# Tuning a minibinder against a Paenibacillus DUF7674 protein

The target, a DUF7674 domain-containing protein from Paenibacillus: MKYNELSKIFVNEFPQFRLNLIEHEALYEEVLNHVFFGDLNDYLIRLLRKNIETELLIRLFEFYERMELKGDTSVKEVLSCTILERLGDEKEILEIAYRYMGKTTRKASDNIERVWGRL

The starting 66-residue minibinder: GETPDEAGRRALDIFIKRIKRIAAAAGIVPETLDEVEAALRRDEPGTGFANDVLKLIAKLRERRAQ

Co-folded model of the target and the binder:
């Protein structure tokens, strides 16, 4: 899984976000993965806060686990810096997210929380 | 919907908290695009995060010049 393929792979698995990618590309004339996934993270946080659409949450976190297991260095950076770090901004959100995290995603999240002293 | 400028500013606001956390010891809150850009280059040189946010800033400047 390479950085420049990430968004295409994602929207092929989650077609409901294909319009978001089209609009992103129209706006920025390329894919800025930290920006694209950062915007989608607002939606993820809303789903976690309400603990709704649990099947989508399961599939999203399965995708994040593949980002950590199979992603290049830049893909893993999107997962850590943009997706996982923001989940720790509110302990209640992070605790719900723990229910969905795969093993390597959880390890990455724990390291982030330790680095920022939010344990 | 949302205009391109509004989308860009909302996206930038998402990342300001992280930029501030990285600059934690300094406690500097960047208020302008130039200050955000300087903070990113100082604190996260060469990262994919910094590169993407710098491109977002460049796009916002391009639209303001129109």

The binder's first and third helices lie against a mostly helical site. There the target offers packing surfaces such as Leu32, His34, Val35 and Trp116, alongside acidic residues including Asp39, Glu77, Glu85 and Asp89.

All structures and outcomes here are computed rather than measured. Each mutant is compared with the parent, the best design so far, and its mutations carry forward only if it ranks higher.

## 1. p.Phe49Asn

Q: Is the interaction with the target likely to be reinforced by p.Phe49Asn?

A: No, it is likely undermined severely. Phe49, in the binder's third helix, rests against target His34, while its backbone hydrogen-bonds to His34 and Glu77. The mutant cannot be placed reliably, but small, polar asparagine plausibly loses the ring's packing.

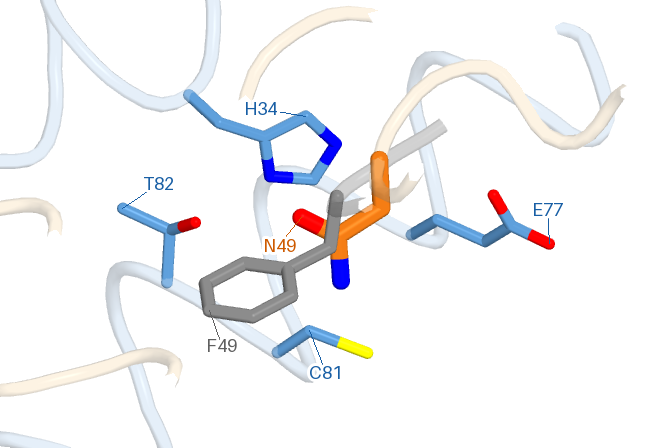
p.Phe49Asn, with the old side chain gray, the new one orange, and target residues including His34 and Glu77 blue. Each close-up shows one of several predicted models, with close polar atoms joined by dashes; the description keeps to bonds found in a majority of the models.

## 2. p.Ile22Trp

Q: How does p.Ile22Trp affect recognition of the target?

A: Predicted recognition suffers. Ile22, in the binder's first helix, leans on target Trp116. No dependable complex emerges, though a bulky indole may fit poorly here.

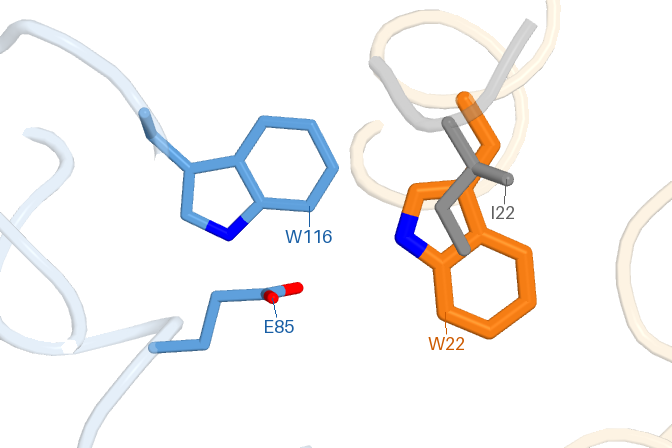
p.Ile22Trp beside target Glu85 and Trp116.

## 3. p.Ile14Leu and p.Phe15Tyr

Q: Are p.Ile14Leu and p.Phe15Tyr likely to strengthen binding?

A: No, they probably weaken it. On the binder's first helix, Ile14 meets target Gly38, Asp39 and Arg86, while Phe15 covers target His34 and Val35. The new contacts are uncertain; either the shifted branch or the added hydroxyl could disturb packing.

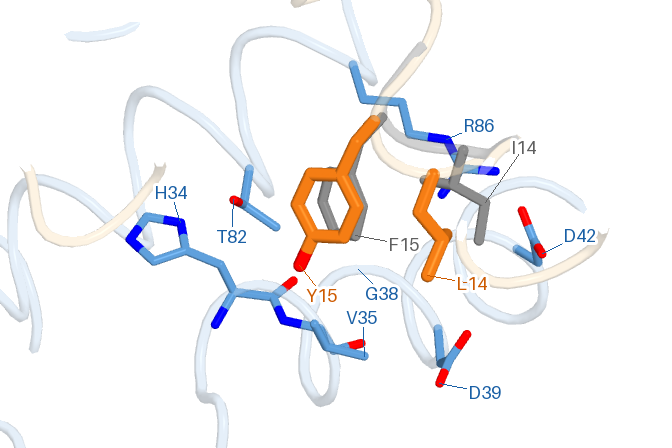
p.Ile14Leu and p.Phe15Tyr with target His34, Val35, Gly38, Asp39 and Arg86.

## 4. p.Ala7Met and p.Arg18Phe

Q: Do p.Ala7Met and p.Arg18Phe improve binding, or are they a liability?

A: The pair is a predicted liability. In the binder's first helix, Ala7 only grazes target Leu27 and Tyr28, whereas Arg18 forms a salt bridge with target Glu85 and a hydrogen bond to the backbone of target Cys81. Phenylalanine can make neither, but the mutant's placement is unclear and methionine may share the blame.

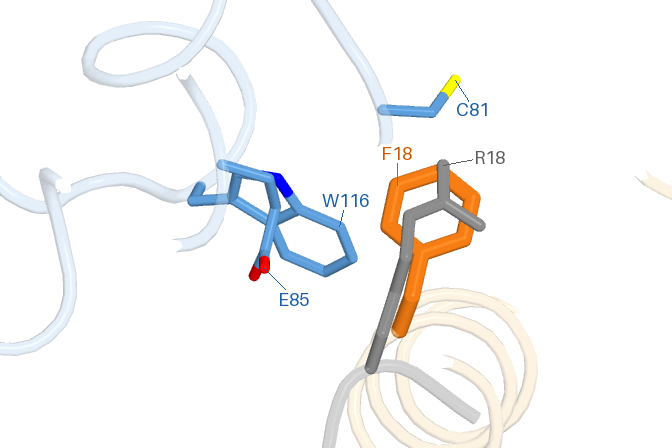
p.Arg18Phe near target Cys81, Glu85 and Trp116.

## 5. p.Arg18Glu

Q: Is the interaction likely to be reinforced by p.Arg18Glu?

A: No, likely undermined. The mutation puts a negative charge where the parent pairs with target Glu85. Repulsion is possible, though unconfirmed without a trustworthy structure; losing the salt bridge would fit both replacements of binder Arg18.

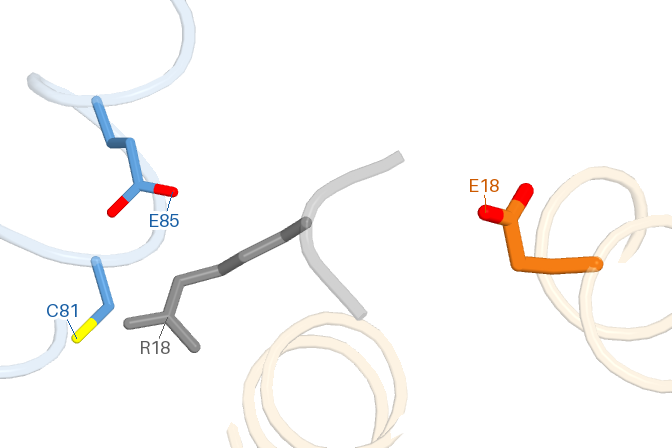
p.Arg18Glu overlaid on the parent's pose, with target Cys81 and Glu85.

## 6. p.Ile22Ala and p.Lys55Arg

Q: What do p.Ile22Ala and p.Lys55Arg do to recognition?

A: Recognition is expected to suffer. Alanine offers target Trp116 less surface than isoleucine. The binder's third-helix Lys55 lies along target Leu32 and pairs with target Glu30; arginine keeps the charge but changes the shape. The new arrangement is unresolved, and either mutation could be responsible.

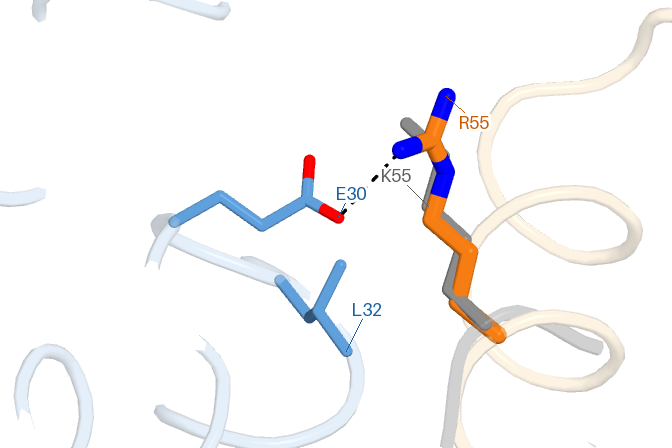
p.Lys55Arg beside target Glu30 and Leu32.

## 7. p.Asp52Gln

Q: Is p.Asp52Gln likely to strengthen binding?

A: No, it probably weakens it. Asp52, in the binder's third helix, hydrogen-bonds to target Tyr3 and the backbone of target Asn33 and His34. The mutant's contacts are uncertain, but longer, neutral glutamine presumably suits this network less than a short carboxylate does.

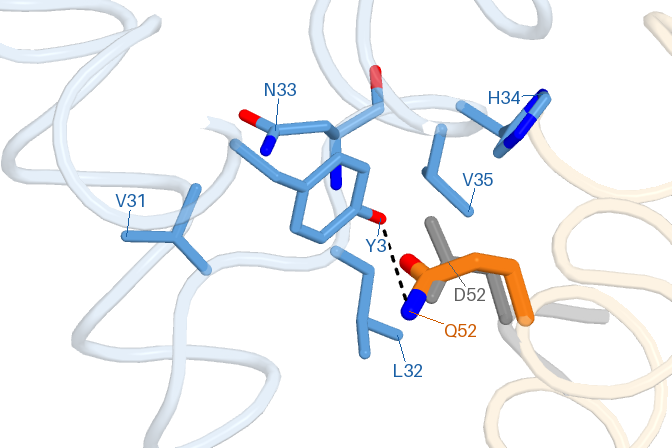
p.Asp52Gln with target Tyr3 and Val31 through Val35.

## 8. p.Ile22Gln and p.Thr47Arg

Q: Do p.Ile22Gln and p.Thr47Arg improve binding, or are they a liability?

A: Neither; the pair is predicted to be neutral. Binder Gln22 still rests on target Trp116. In a binder loop, Arg47 turns threonine's glancing contact with target Glu77 into a salt bridge. The effects may be small or may cancel, and neither mutation is kept.

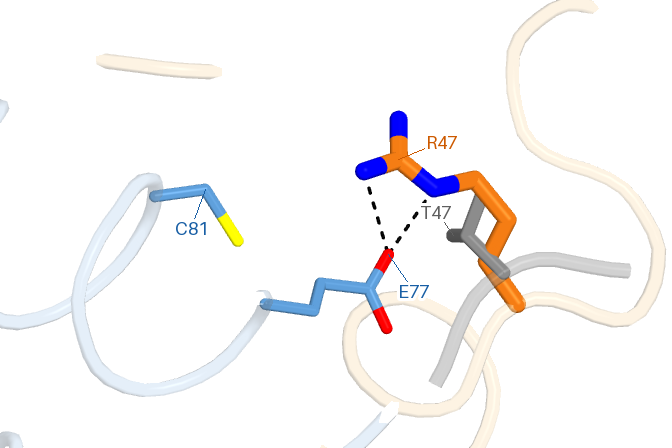
p.Thr47Arg near target Glu77 and Cys81.

## 9. p.Ile22Phe

Q: Is the interaction likely to be reinforced by p.Ile22Phe?

A: No, likely undermined. As with tryptophan, the mutant has no convincing placement. Together they suggest that aromatic rings fit against target Trp116 less comfortably than isoleucine.

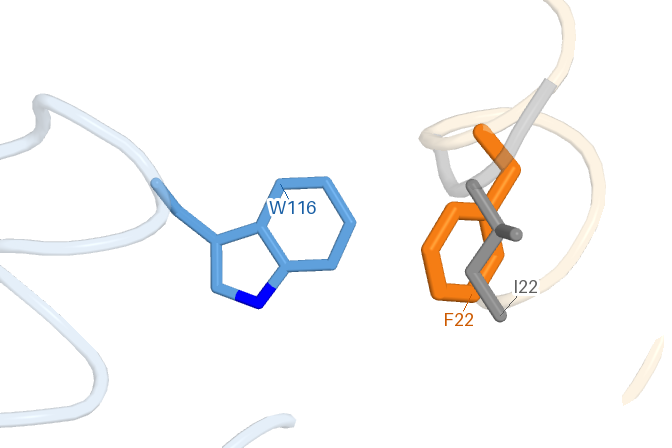
p.Ile22Phe beside target Trp116.

## 10. p.Asp52Ala

Q: How does p.Asp52Ala affect recognition?

A: Predicted recognition suffers badly. The complex is unresolved, but alanine's methyl group cannot reproduce aspartate's hydrogen bonds to target Tyr3, Asn33 and His34, which probably explains the loss.

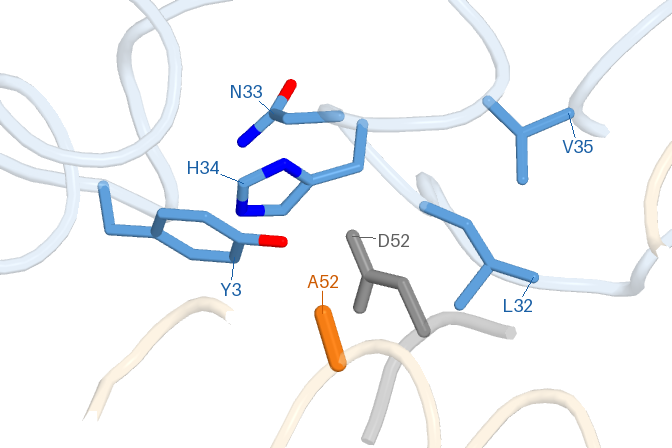
p.Asp52Ala with target Tyr3, Asn33 and His34.

## 11. p.Arg21Gln

Q: Is p.Arg21Gln likely to strengthen binding?

A: No, it probably weakens it. The binder's first-helix Arg21 bridges target Glu85 and Asp89 and touches Trp116, close to the target's positive Arg118. Glutamine's contacts are unclear, but losing the salt bridges seems to outweigh any relief from repulsion.

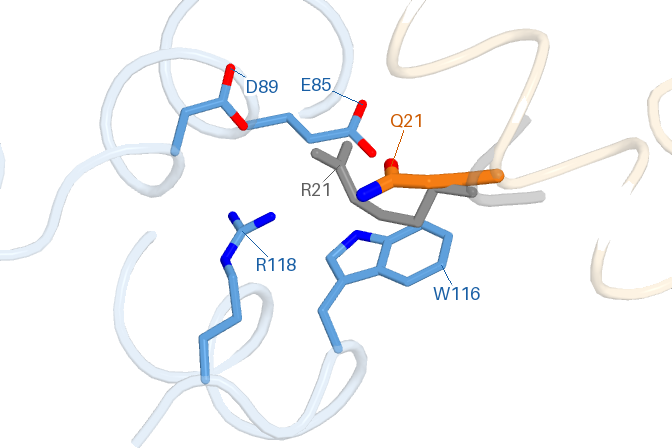
p.Arg21Gln among target Glu85, Asp89, Trp116 and Arg118.

## 12. p.Asp52Met

Q: Does p.Asp52Met improve binding, or is it a liability?

A: It's a major predicted liability. Although no reliable structure emerges, the result suggests that hydrophobic bulk near target Leu32 and His34 cannot replace aspartate's hydrogen bonds.

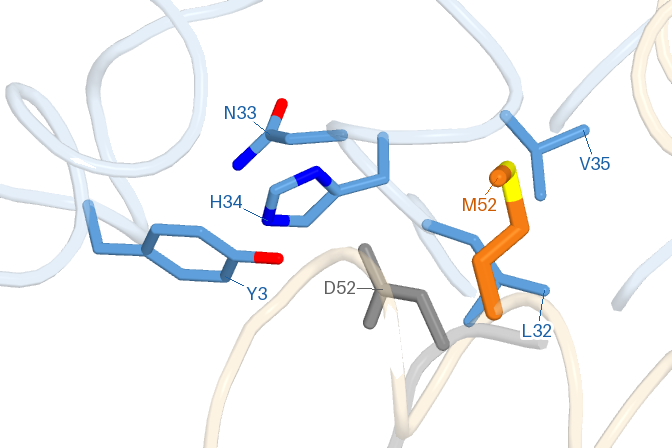
p.Asp52Met overlaid on the parent's pose, with target Tyr3 and Leu32 through Val35.

## 13. p.Gly48Ser

Q: Is the interaction likely to be reinforced by p.Gly48Ser?

A: Yes, likely reinforced greatly. Gly48, starting the binder's third helix, offers just a backbone hydrogen bond to target Glu77. Serine keeps it, nestles against target Tyr3 and Ser74, and adds hydrogen bonds to target His34, Glu77 and the Ser74 backbone. Its hydroxyl appears to fill a small polar niche. Although binder Arg21 stops packing against target Glu85, this mutant becomes the parent.

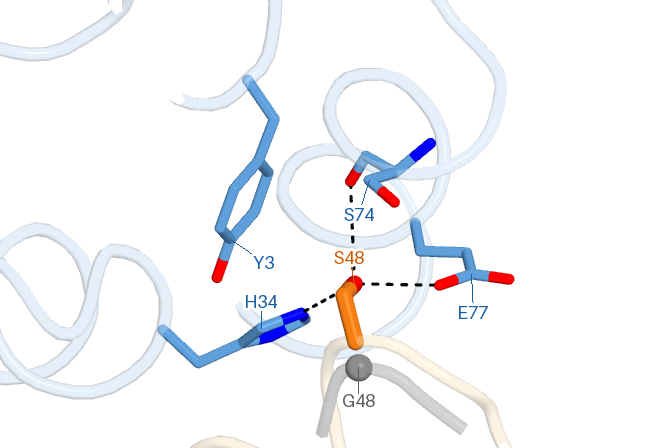
p.Gly48Ser among target Tyr3, His34, Ser74 and Glu77.

## 14. p.Ala11Gln

Q: What does p.Ala11Gln do to recognition?

A: Predicted recognition improves. The binder's first-helix Ala11 scarcely reaches the target. Glutamine lies against target Gly38 and Asp39 and hydrogen-bonds to Asp39 and Asp42, suggesting that polar reach pays here. Binder Arg10 switches its salt bridge from target Asp39 to Asp42, while binder Lys59 loses its bridge to target Glu29. The mutation carries forward.

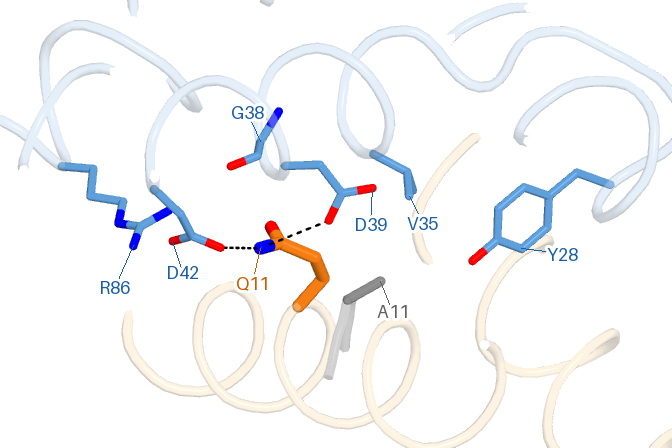
p.Ala11Gln near target Gly38, Asp39 and Asp42.

## 15. p.Arg9Gln and p.Asp43Leu

Q: Are p.Arg9Gln and p.Asp43Leu likely to strengthen binding?

A: Yes, likely. These positions, in the binder's first and second helices, make no lasting target contact before or after. Elsewhere, binder Ile14 loses touch with target Arg86. The contacts do not explain the gain, and both mutations join the parent together.

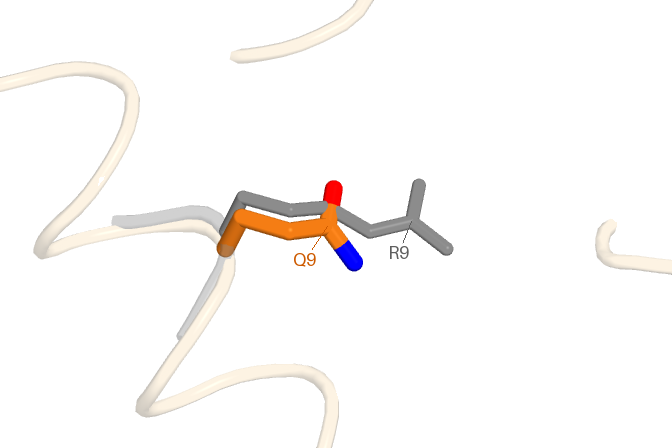
p.Arg9Gln, with no target residue near enough to show.

## 16. p.Glu31Gln

Q: Does p.Glu31Gln improve binding, or is it a liability?

A: Neither; it's computed to be neutral. This binder loop position has no stable target contact either way, so its charge may matter little. Binder Ile14 regains contact with target Arg86, but the parent stays.

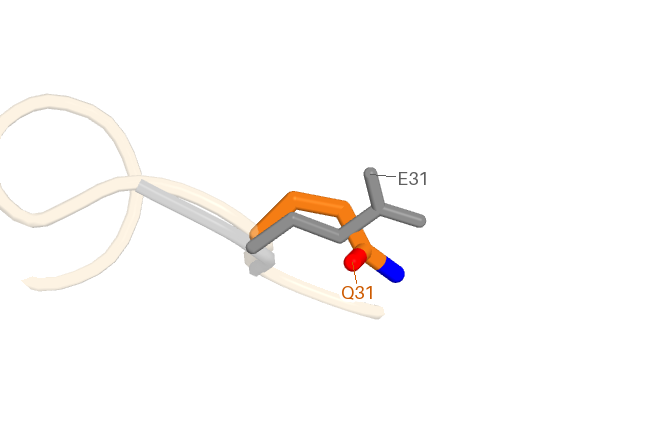
p.Glu31Gln, with no target residue within drawing range.

## 17. p.Phe49Gln and p.Arg63Gly

Q: Is the interaction likely to be reinforced by p.Phe49Gln and p.Arg63Gly?

A: No, likely undermined. In this parent, Phe49 presses against target His34 and Cys81. Glutamine keeps the His34 contact but trades Cys81 packing for hydrogen bonds to that residue's backbone and target Thr82. Farther along the binder's third helix, Gly63 gives up contact with target Leu27. Binder Lys17 and Arg21 also lose their salt bridges to target Asp89. The new hydrogen bonds apparently fail to compensate, though neither mutation can be singled out.

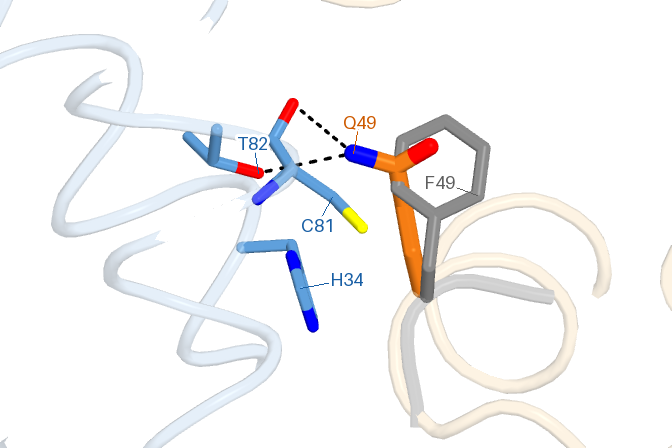
p.Phe49Gln with target His34, Cys81 and Thr82.

## 18. p.Asp52Phe

Q: How does p.Asp52Phe affect recognition?

A: Predicted recognition suffers sharply. The ring touches target Leu32, His34 and Val35, but aspartate's hydrogen bonds disappear, and binder Ser48 no longer rests on target Tyr3. Every nonpolar replacement tried here costs heavily and polar glutamine costs less, pointing to hydrogen bonding as this position's main job.

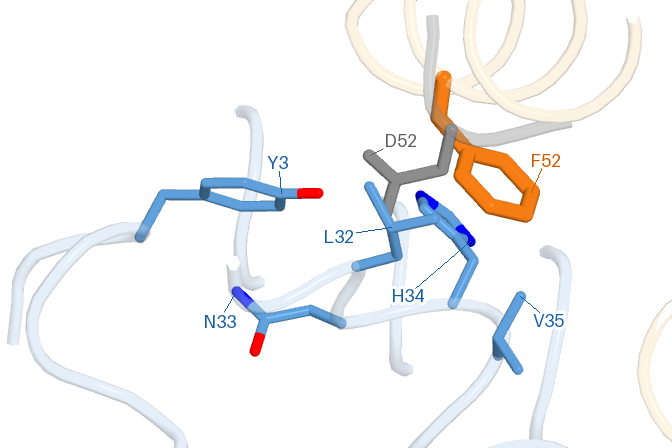
p.Asp52Phe with target Tyr3 and Leu32 through Val35.

## What this target wants

The best design carries p.Gly48Ser, p.Ala11Gln, p.Arg9Gln and p.Asp43Leu. Its predicted binding is far better than the start's, and its interface is modelled with confidence.

Its sequence: GETPDEAGQRQLDIFIKRIKRIAAAAGIVPETLDEVEAALRRLEPGTSFANDVLKLIAKLRERRAQ

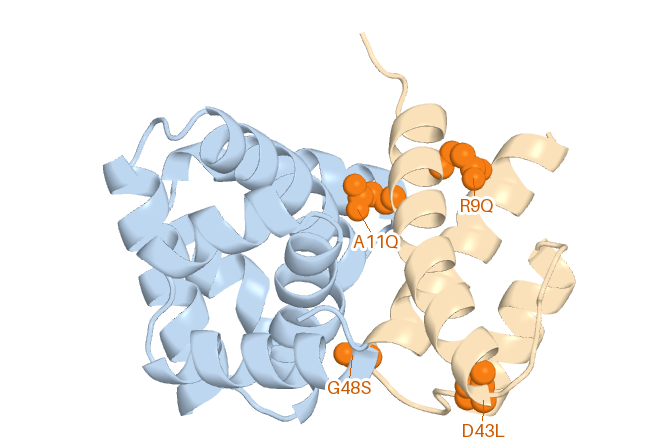
The final complex, with the target pale blue, the binder pale orange and side chains that differ from the start as orange spheres.

On the binder's third helix, the predictions favor short polar side chains around target Tyr3 and His34: serine at 48 and aspartate at 52, with phenylalanine at 49 packing alongside. On the first helix, they favor glutamine at 11, reaching target Asp39 and Asp42, and arginines at 18 and 21, facing the target's Glu85 and Asp89 patch. Binder Ile14, Phe15 and Ile22 are worth keeping for packing, while Gln9 and Leu43 are supported only as a pair.

The predictions argue against aromatic bulk at binder position 22 and against removing positive charge at 18 or 21. Above all, they disfavor trading the ring at 49 for a short amide, or the aspartate at 52 for a nonpolar side chain.